The target was a tail protein from Morganellaceae.

Target sequence: MQDKKPDVLVSDGCNLVIVTTPEYVKKAIEEHAQSRNHPNATLQDKGFVILSNDVGSNSETMAATPKAVKAAYDLANTANQNATKPQTKSSIKSVSGSWNVGSIISIPADLRGQVITFVRLSGLNAQHQALPVPLVDGITEQRLAGPQNNWVWLEFKFSDNSTNITVVNGNNANFVQIFYRE

Starting minibinder sequence: GDSDITIRIRVTANDDGTITVEYLSASVDNDDVDDDNTEYDDPIVEEEGNTQILEYPAVSSAQ

Predicted starting complex, target first:
Amino acid sequence: MQDKKPDVLVSDGCNLVIVTTPEYVKKAIEEHAQSRNHPNATLQDKGFVILSNDVGSNSETMAATPKAVKAAYDLANTANQNATKPQTKSSIKSVSGSWNVGSIISIPADLRGQVITFVRLSGLNAQHQALPVPLVDGITEQRLAGPQNNWVWLEFKFSDNSTNITVVNGNNANFVQIFYRE
Amino acid sequence: GDSDITIRIRVTANDDGTITVEYLSASVDNDDVDDDNTEYDDPIVEEEGNTQILEYPAVSSAQ
């Protein structure tokens, strides 16, 4: 327990014995309790853990809360529902426009987990590309093949659970149609 | 016709939940058209079953 102790000499008739004081023991217990100086858990050994609500953490030293698990479950359920929506043959929906860098596009549907298609017209050509909508809001880059090494690329930022698409960057980025399923 | 250029595409809703887009044609009704400076209007859409055909008309601009 201890490699040293504050001792006092106590006389008990013919003998002197060394004992720990109640204050020393109380102080040591308080220091240990307040220090939280306990082994942390590892993948091999039990120990203390910190709880985390972070759904995206790759930590191996924290434990997930039921709240984090629920958030992941809800997102997975939404993605599964969106992946099954395109099963109807008459459910093609689209928005049309003329969109370039800086454009903001509102889609009247939660598209997370769906693969949508956008179309660019240039000269006598039509270019199209499938675009997987991310499960978590963020930026996704897509490349369209252009004629004669004229690659077209675009960066889309998805926000508000994929219902808002911002064209944040790109080259020659003039597209006219987005197709999706409902 | 009022358009110098028309691009047509076919869009199909597949049973597996995917969408197929096919480039059908580009027609040019005016030999003096500069196809590099073309602005396309909103499409004319014809639907039949699981398929839409979209026609994008344009009048070429030489500017």
């Amino acid at each position: 327990m201890q490699d040293k102790k504050p001792d006092v000499l106590v006389s008990d008739g013919c003998n002197l014995v060394i004992v720990t004081t109640p204050e020393y023991v109380k102080k040591a217990i308080e220091e240990h309790a307040q220090s939280r100086n306990h082994p942390n858990a590892t993948l091999q050994d039990k120990g203390f853990v910190i709880l985390s609500n972070d759904v995206g953490s790759n930590s191996e030293t924290m434990a997930a809360t039921p709240k984090a698990v629920k958030a992941a479950y809800d997102l997975a359920n939404t993605a599964n529902q969106n992946a099954t929506k395109p099963q109807t043959k008459s459910s093609i929906k689209s928005v049309s426009g003329s969109w370039n860098v800086g454009s903001i596009i509102s889609i009247p549907a939660d598209l997370r987990g769906q693969v949508i298609t956008f179309v660019r017209l240039s000269g006598l050509n039509a270019q199209h590309q499938a675009l997987p909508v991310p499960l978590v809001d963020g930026i996704t880059e897509q490349r369209l093949a252009g004629p004669q090494n004229n690659w077209v690329w675009l960066e889309f930022k998805f926000s508000d659970n994929s219902t808002n698409i911002t064209v944040v960057n790109g080259n020659n980025a003039n597209f006219v149609q987005i197709f999706y399923r409902e | 016709g009022d358009s110098d250029i028309t691009i047509r595409i076919r869009v199909t809703a597949n049973d597996d939940g995917t969408i197929t887009v096919e480039y059908l044609s580009a027609s040019v009704d005016n030999d003096d058209v500069d196809d590099d400076n073309t602005e396309y209007d909103d499409p004319i859409v014809e639907e039949e079953g699981n398929t839409q055909i979209l026609e994008y008309p344009a009048v070429s601009s030489a500017q």

All structures, and all judgements of whether binding rose, fell or held, were computed rather than measured.

## Variant 1: Thr12Tyr and Ile19Trp

In the starting binder, the first parent, Thr12 grazed target Ile92, while Ile19 lay against target Phe179, Tyr180 and Arg181. The Thr12Tyr/Ile19Trp variant was predicted to bind far worse and was dropped. It could not be placed reliably on the target. Two bulky rings may have crowded the interface, although their effects could not be separated.

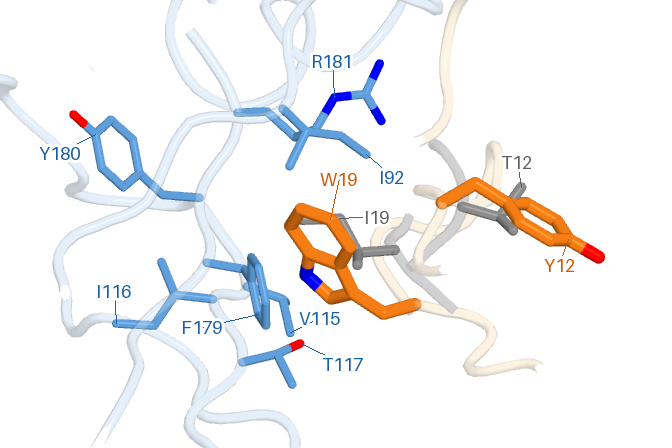
Thr12Tyr and Ile19Trp overlaid on the parent's pose near target Ile92, Phe179 and Arg181, with old side chains gray, new ones orange and target residues blue. Throughout, dashed lines are the polar contacts of just the one model drawn; some don't hold up in repeat predictions, and the text doesn't count them.

## Variant 2: Ala13Ser

Ala13, in the binder's first strand, rested on target Ile92. Ala13Ser greatly weakened predicted binding, and no dependable complex emerged. A hydroxyl may have been costly to bury against isoleucine, whose side chain offers no hydrogen-bonding partner.

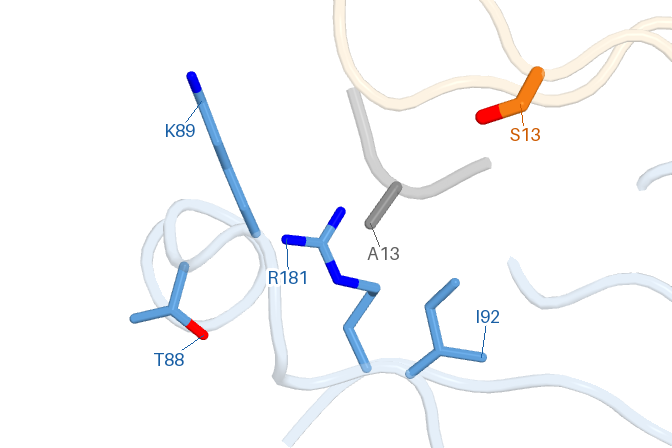
Ala13Ser overlaid on the parent's pose near target Ile92 and Arg181.

## Variant 3: Val28Ala and Pro57Thr

Val28, in the binder's second strand, contacted target Leu124, whereas Pro57, in the fourth, had no lasting target contact. Compared with the parent, the binder carrying Val28Ala and Pro57Thr showed a gain in predicted affinity and became the new parent. Ala28 only brushed Leu124. Binder Leu54 gained contact with target Gln177, while binder Tyr23 and Asp35 lost their packing against Asn125 and Leu124, respectively. These shifts did not clearly explain the gain, though threonine may have suited the strand better than proline, which lacks a backbone NH.

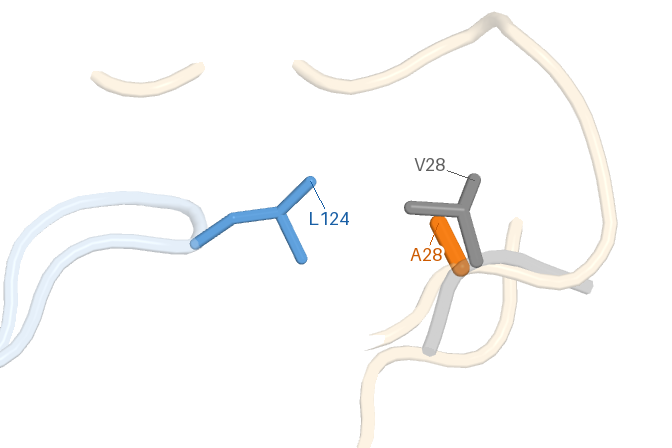
Val28Ala beside target Leu124.

## Variant 4: Tyr40His and Asp42Leu

In a binder loop, Tyr40 leaned on target Leu121 and hydrogen-bonded to the Gly123 backbone, while Asp42 skimmed target Ser96. With Tyr40His and Asp42Leu, the binder was predicted to hold the target far more loosely. Its placement was uncertain. The smaller, more polar histidine may have covered Leu121 poorly, but Asp42Leu could also have been responsible.

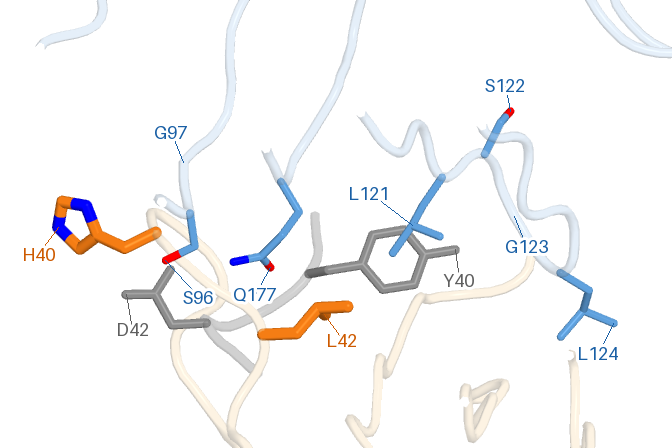
Tyr40His and Asp42Leu overlaid on the parent's pose near target Ser96, Leu121 and Gly123.

## Variant 5: Val11Ile, Gln52Ile and Tyr56Phe

Binder Val11 touched target Ile92 and Phe179. On the binder's fourth strand, Gln52 met Ile92 and hydrogen-bonded to its backbone, while Tyr56 lay against target Leu121 and Val176 and hydrogen-bonded to Gln177. The Val11Ile/Gln52Ile/Tyr56Phe mutant was expected to bind much less avidly than the parent. No reliable binding geometry was found. Removing two hydrogen-bonding side-chain groups was one plausible cause, and added bulk at position 11 another.

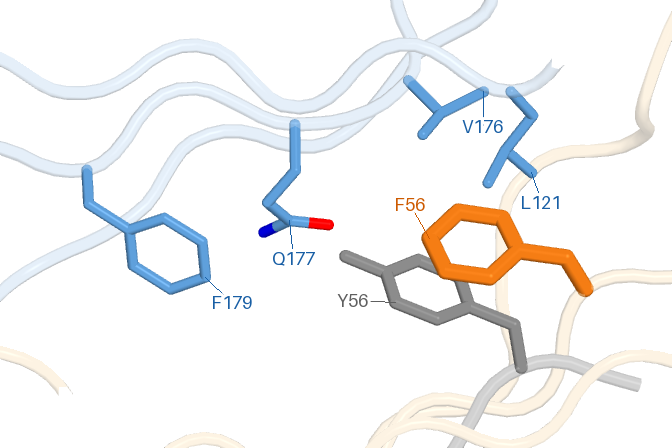
Tyr56Phe among target Leu121, Val176, Gln177 and Phe179.

## Variant 6: Tyr40His and Tyr56Leu

Binder Tyr40 and Tyr56 both contacted target Leu121, hydrogen-bonding to Gly123 and Gln177, respectively. The Tyr40His/Tyr56Leu variant bound far worse in the prediction and was discarded. It adopted no convincing position on the target. Leu121 may have needed cover from these large rings, although neither replacement was tested alone.

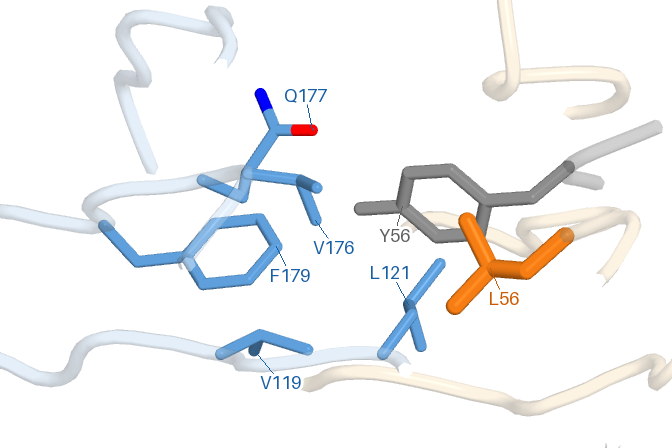
Tyr56Leu overlaid on the parent's pose near target Leu121, Val176 and Gln177.

## Variant 7: Ile19Phe

Ile19, in the binder's second strand, sat against target Phe179, Tyr180 and Arg181. Ile19Phe strengthened predicted binding and was carried forward. Phe19 kept those partners and also reached target Ile92 and Thr117, although binder Ala13 drew back from Arg181. The broader ring probably filled this largely nonpolar patch more completely. Tryptophan may have been too large in variant 1, but there it was accompanied by another replacement.

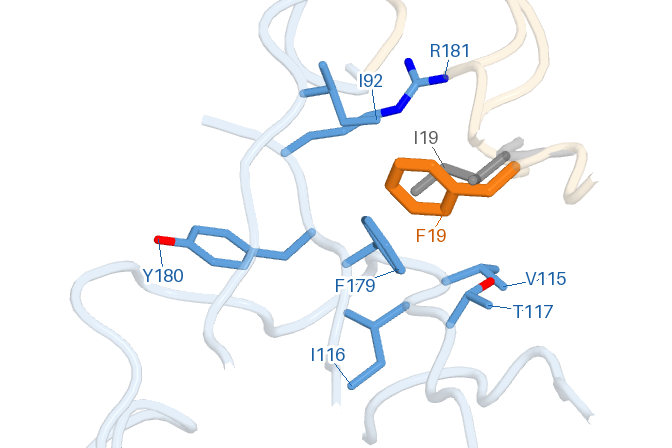
Ile19Phe among target Ile92, Thr117, Phe179, Tyr180 and Arg181.

## Variant 8: Leu54Ala

Leu54, in the binder's fourth strand, pressed against target Gln177 and Phe179. Relative to the parent, the binder carrying Leu54Ala showed a loss of predicted affinity. Ala54 scarcely reached either residue. Binder Gln52 gained contact with target Lys93 and Phe179, and binder Tyr56 settled against Gln177, but this apparently did not compensate for the lost hydrophobic bulk.

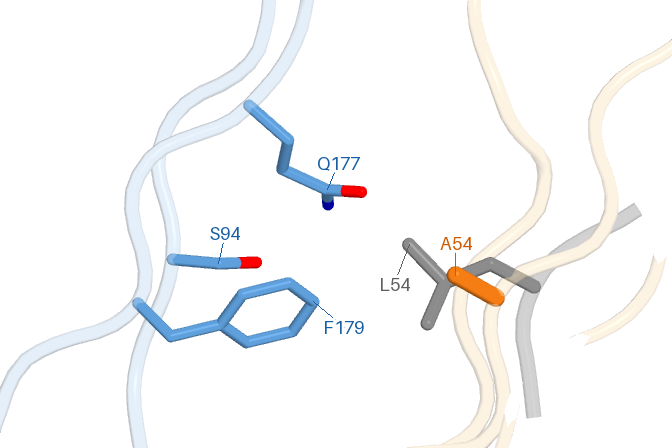
Leu54Ala beside target Ser94, Gln177 and Phe179.

## Variant 9: Ala13Leu and Ser61Glu

Binder Ala13 now made only glancing contact with target Ser90, Ile92 and Arg181, and binder Ser61 had no consistent target partner. With Ala13Leu and Ser61Glu, the binder was predicted to bind much like the parent, which was retained. Leu13 fitted against target Ser90, Ser91, Ile92 and Arg181, while Glu61 stayed off the interface. Arg181, however, lost its backbone hydrogen bond with binder Asn14 and its contact with Phe19, so gains and losses may have cancelled.

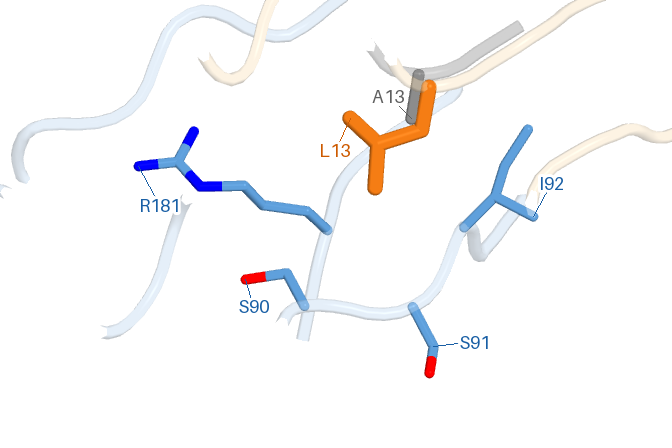
Ala13Leu beside target Ser90, Ser91, Ile92 and Arg181.

## Variant 10: Ala13Leu, Tyr40Phe and Glu55Thr

In the parent, Ala13 lightly touched the patch around target Ile92, Tyr40 engaged target Leu121 and Gly123, and Glu55 lay off the interface. The Ala13Leu/Tyr40Phe/Glu55Thr mutant was expected to bind more avidly and became the parent. The contact changes around Leu13 matched those in variant 9. Phe40 kept Leu121 but gave up the hydrogen bond to Gly123, which binder Thr38 now touched. Since Ala13Leu had brought no gain alongside Ser61Glu, the benefit may have come from the less polar ring or from threonine's preference for strands, though neither was isolated.

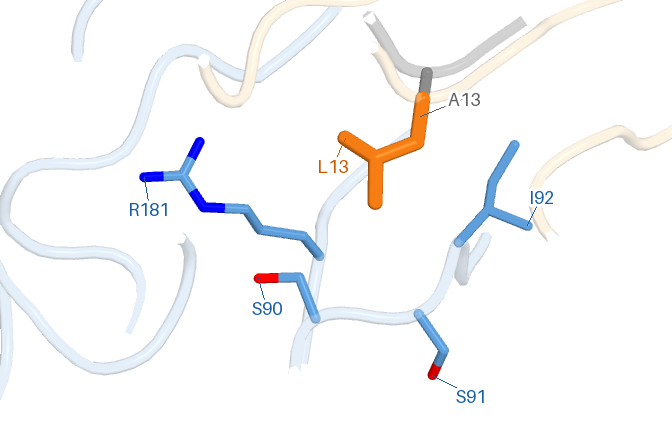
Ala13Leu with target Ser90, Ser91, Ile92 and Arg181.

## Variant 11: Val11Leu, Thr38Leu and Thr51Leu

Binder Val11 contacted target Ile92 and Phe179, Thr38 met target Gly123, and Thr51 grazed Ile92. The Val11Leu/Thr38Leu/Thr51Leu variant was predicted to bind far worse and was set aside. The leucines kept the same partners, but binder Tyr23 exchanged its hydrogen bonds to target His128 for bonding to the Leu124 backbone. Binder Ala28 lost Leu124, and binder Asp42 gained a hydrogen bond to target Ser96. Replacing three beta-branched residues, which favor extended backbones, may have shifted how the binder sat.

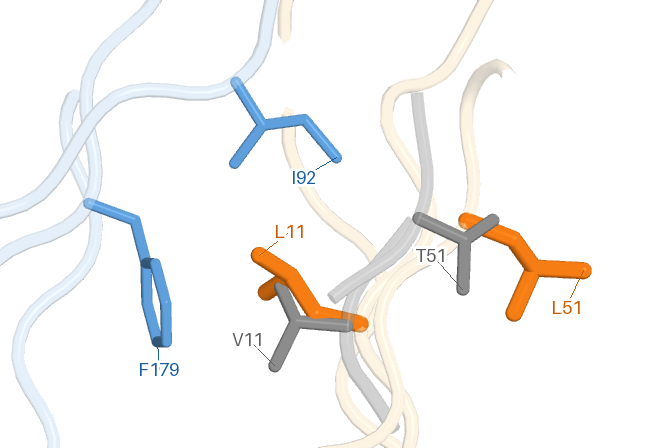
Val11Leu and Thr51Leu near target Ile92 and Phe179.

## Variant 12: Ile7Val and Ile9Asn

On the binder's first strand, Ile7 covered target Leu121 and Leu124, and Ile9 covered target Val119. Ile7Val with Ile9Asn sharply weakened predicted binding. Val7 only skimmed Leu121 and Gly123, and Asn9 hardly reached Val119. Contacts elsewhere with target Ser94, Ser96 and Gln177 were lost, although binder Tyr23 gained a hydrogen bond to the target's Gln127 backbone. Shortening one side chain and making the other polar probably left this hydrophobic stretch poorly buried.

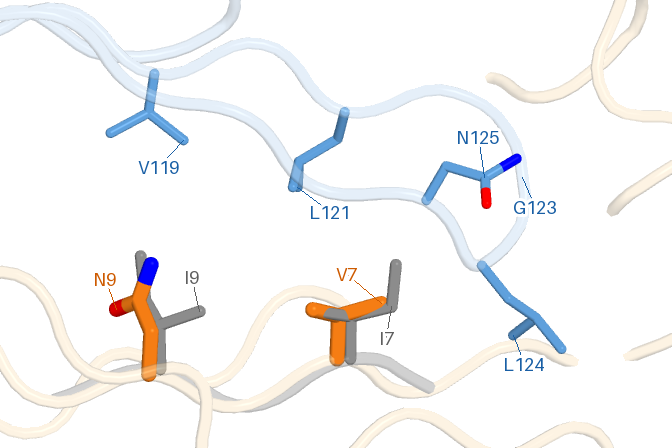
Ile7Val and Ile9Asn near target Val119, Leu121, Gly123 and Leu124.

## Variant 13: Leu13Glu, Thr18Ile and Glu47Arg

Binder Leu13 contacted target Ser90, Ser91, Ile92 and Arg181, Thr18 brushed target Val115, and Glu47, in the binder's third strand, rested on Ile92. Compared with the parent, the binder carrying Leu13Glu, Thr18Ile and Glu47Arg showed lower predicted affinity. Glu13 formed a salt bridge with Arg181 but lost Ser91, and neither Ile18 nor Arg47 held a steady target contact. The ion pair may not have repaid the lost packing and the cost of placing a charge beside Ile92.

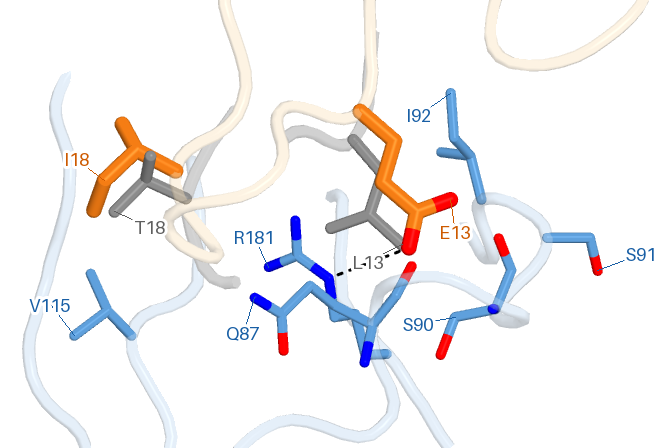
Leu13Glu and Thr18Ile near target Ser91, Ile92, Val115 and Arg181.

## Variant 14: Phe19Ile and Phe40Tyr

Binder Phe19 spanned target Ile92, Thr117, Phe179 and Tyr180, while Phe40 lay on target Leu121. With Phe19Ile and Phe40Tyr, both returns to starting residues, the binder was predicted to bind far more loosely. Ile19 retained only Phe179. Tyr40 regained its hydrogen bond to the target's Gly123 backbone, while binder Tyr23 again switched its bonding from His128 to Leu124. In light of variant 7, the reduced coverage at position 19 probably contributed.

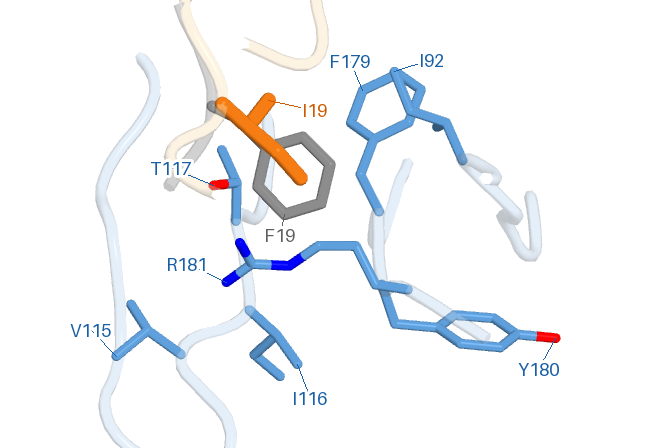
Phe19Ile among target Ile92, Thr117, Phe179 and Tyr180.

## Variant 15: Val11Phe, Phe19Trp and Thr38Leu

Binder Val11 and Phe19 shared target Ile92 and Phe179, with Phe19 also reaching Thr117 and Tyr180, and binder Thr38 touched target Gly123. The Val11Phe/Phe19Trp/Thr38Leu mutant was expected to bind much less avidly than the parent. Phe11 traded Ile92 for target Val119, which binder Ile9 no longer contacted. Trp19 lost Thr117, while Leu38 kept Gly123. Two enlarged side chains may have competed for space around Phe179.

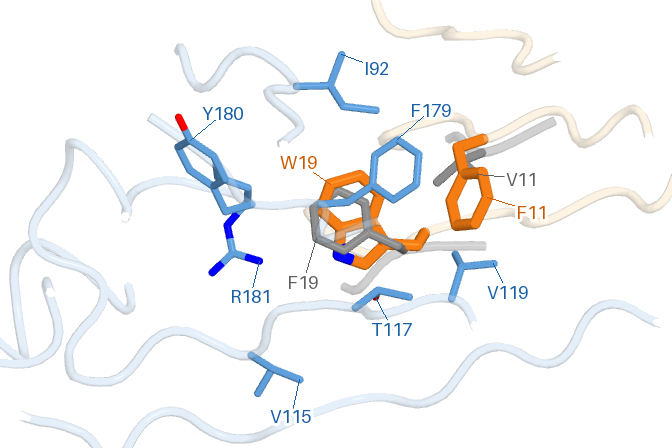
Val11Phe and Phe19Trp near target Ile92, Thr117, Val119 and Phe179.

## The resulting design and the target's preferences

Variant 10 was the best design overall, with predicted binding far better than that of the start and a confidently modelled interface. It carried Ala13Leu, Ile19Phe, Val28Ala, Tyr40Phe, Glu55Thr and Pro57Thr.

Final sequence: GDSDITIRIRVTLNDDGTFTVEYLSASADNDDVDDDNTEFDDPIVEEEGNTQILTYTAVSSAQ

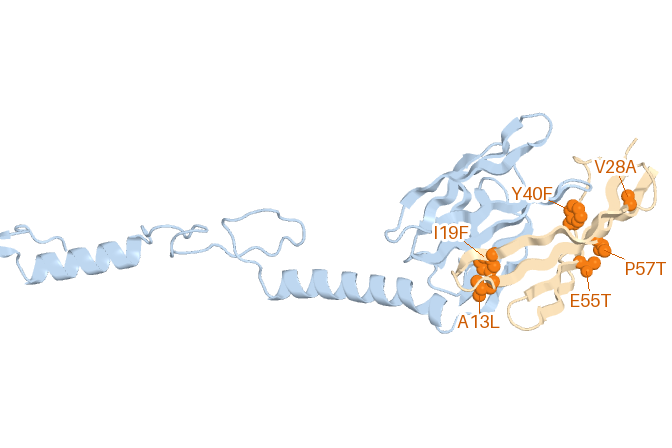
The final complex, with the target pale blue, the binder pale orange and side chains that differ from the start as orange spheres.

The predictions favored a closely fitted hydrophobic face on the binder. Around target Ile92 and Phe179, single replacements supported phenylalanine over isoleucine at binder position 19 and leucine over alanine at 54. Position 13 accommodated nonpolar alanine or leucine, and every variant that enlarged Val11 fared far worse, though always with other replacements present. Target Val119, Leu121 and Leu124 were best covered by binder Ile7 and Ile9 together with aromatic rings at 40 and 56. The hydroxyl at 40 was dispensable, whereas the best design held hydrogen bonds from Tyr56 to target Gln177 and from Tyr23 to target His128.

The predictions disfavored serine at binder position 13 and truncation at 54. On the weaker evidence of combined replacements, they also argued against glutamate at 13, tryptophan at 19, leucine at 38, histidine at 40, replacing Tyr56, and shorter or more polar side chains at 7 and 9.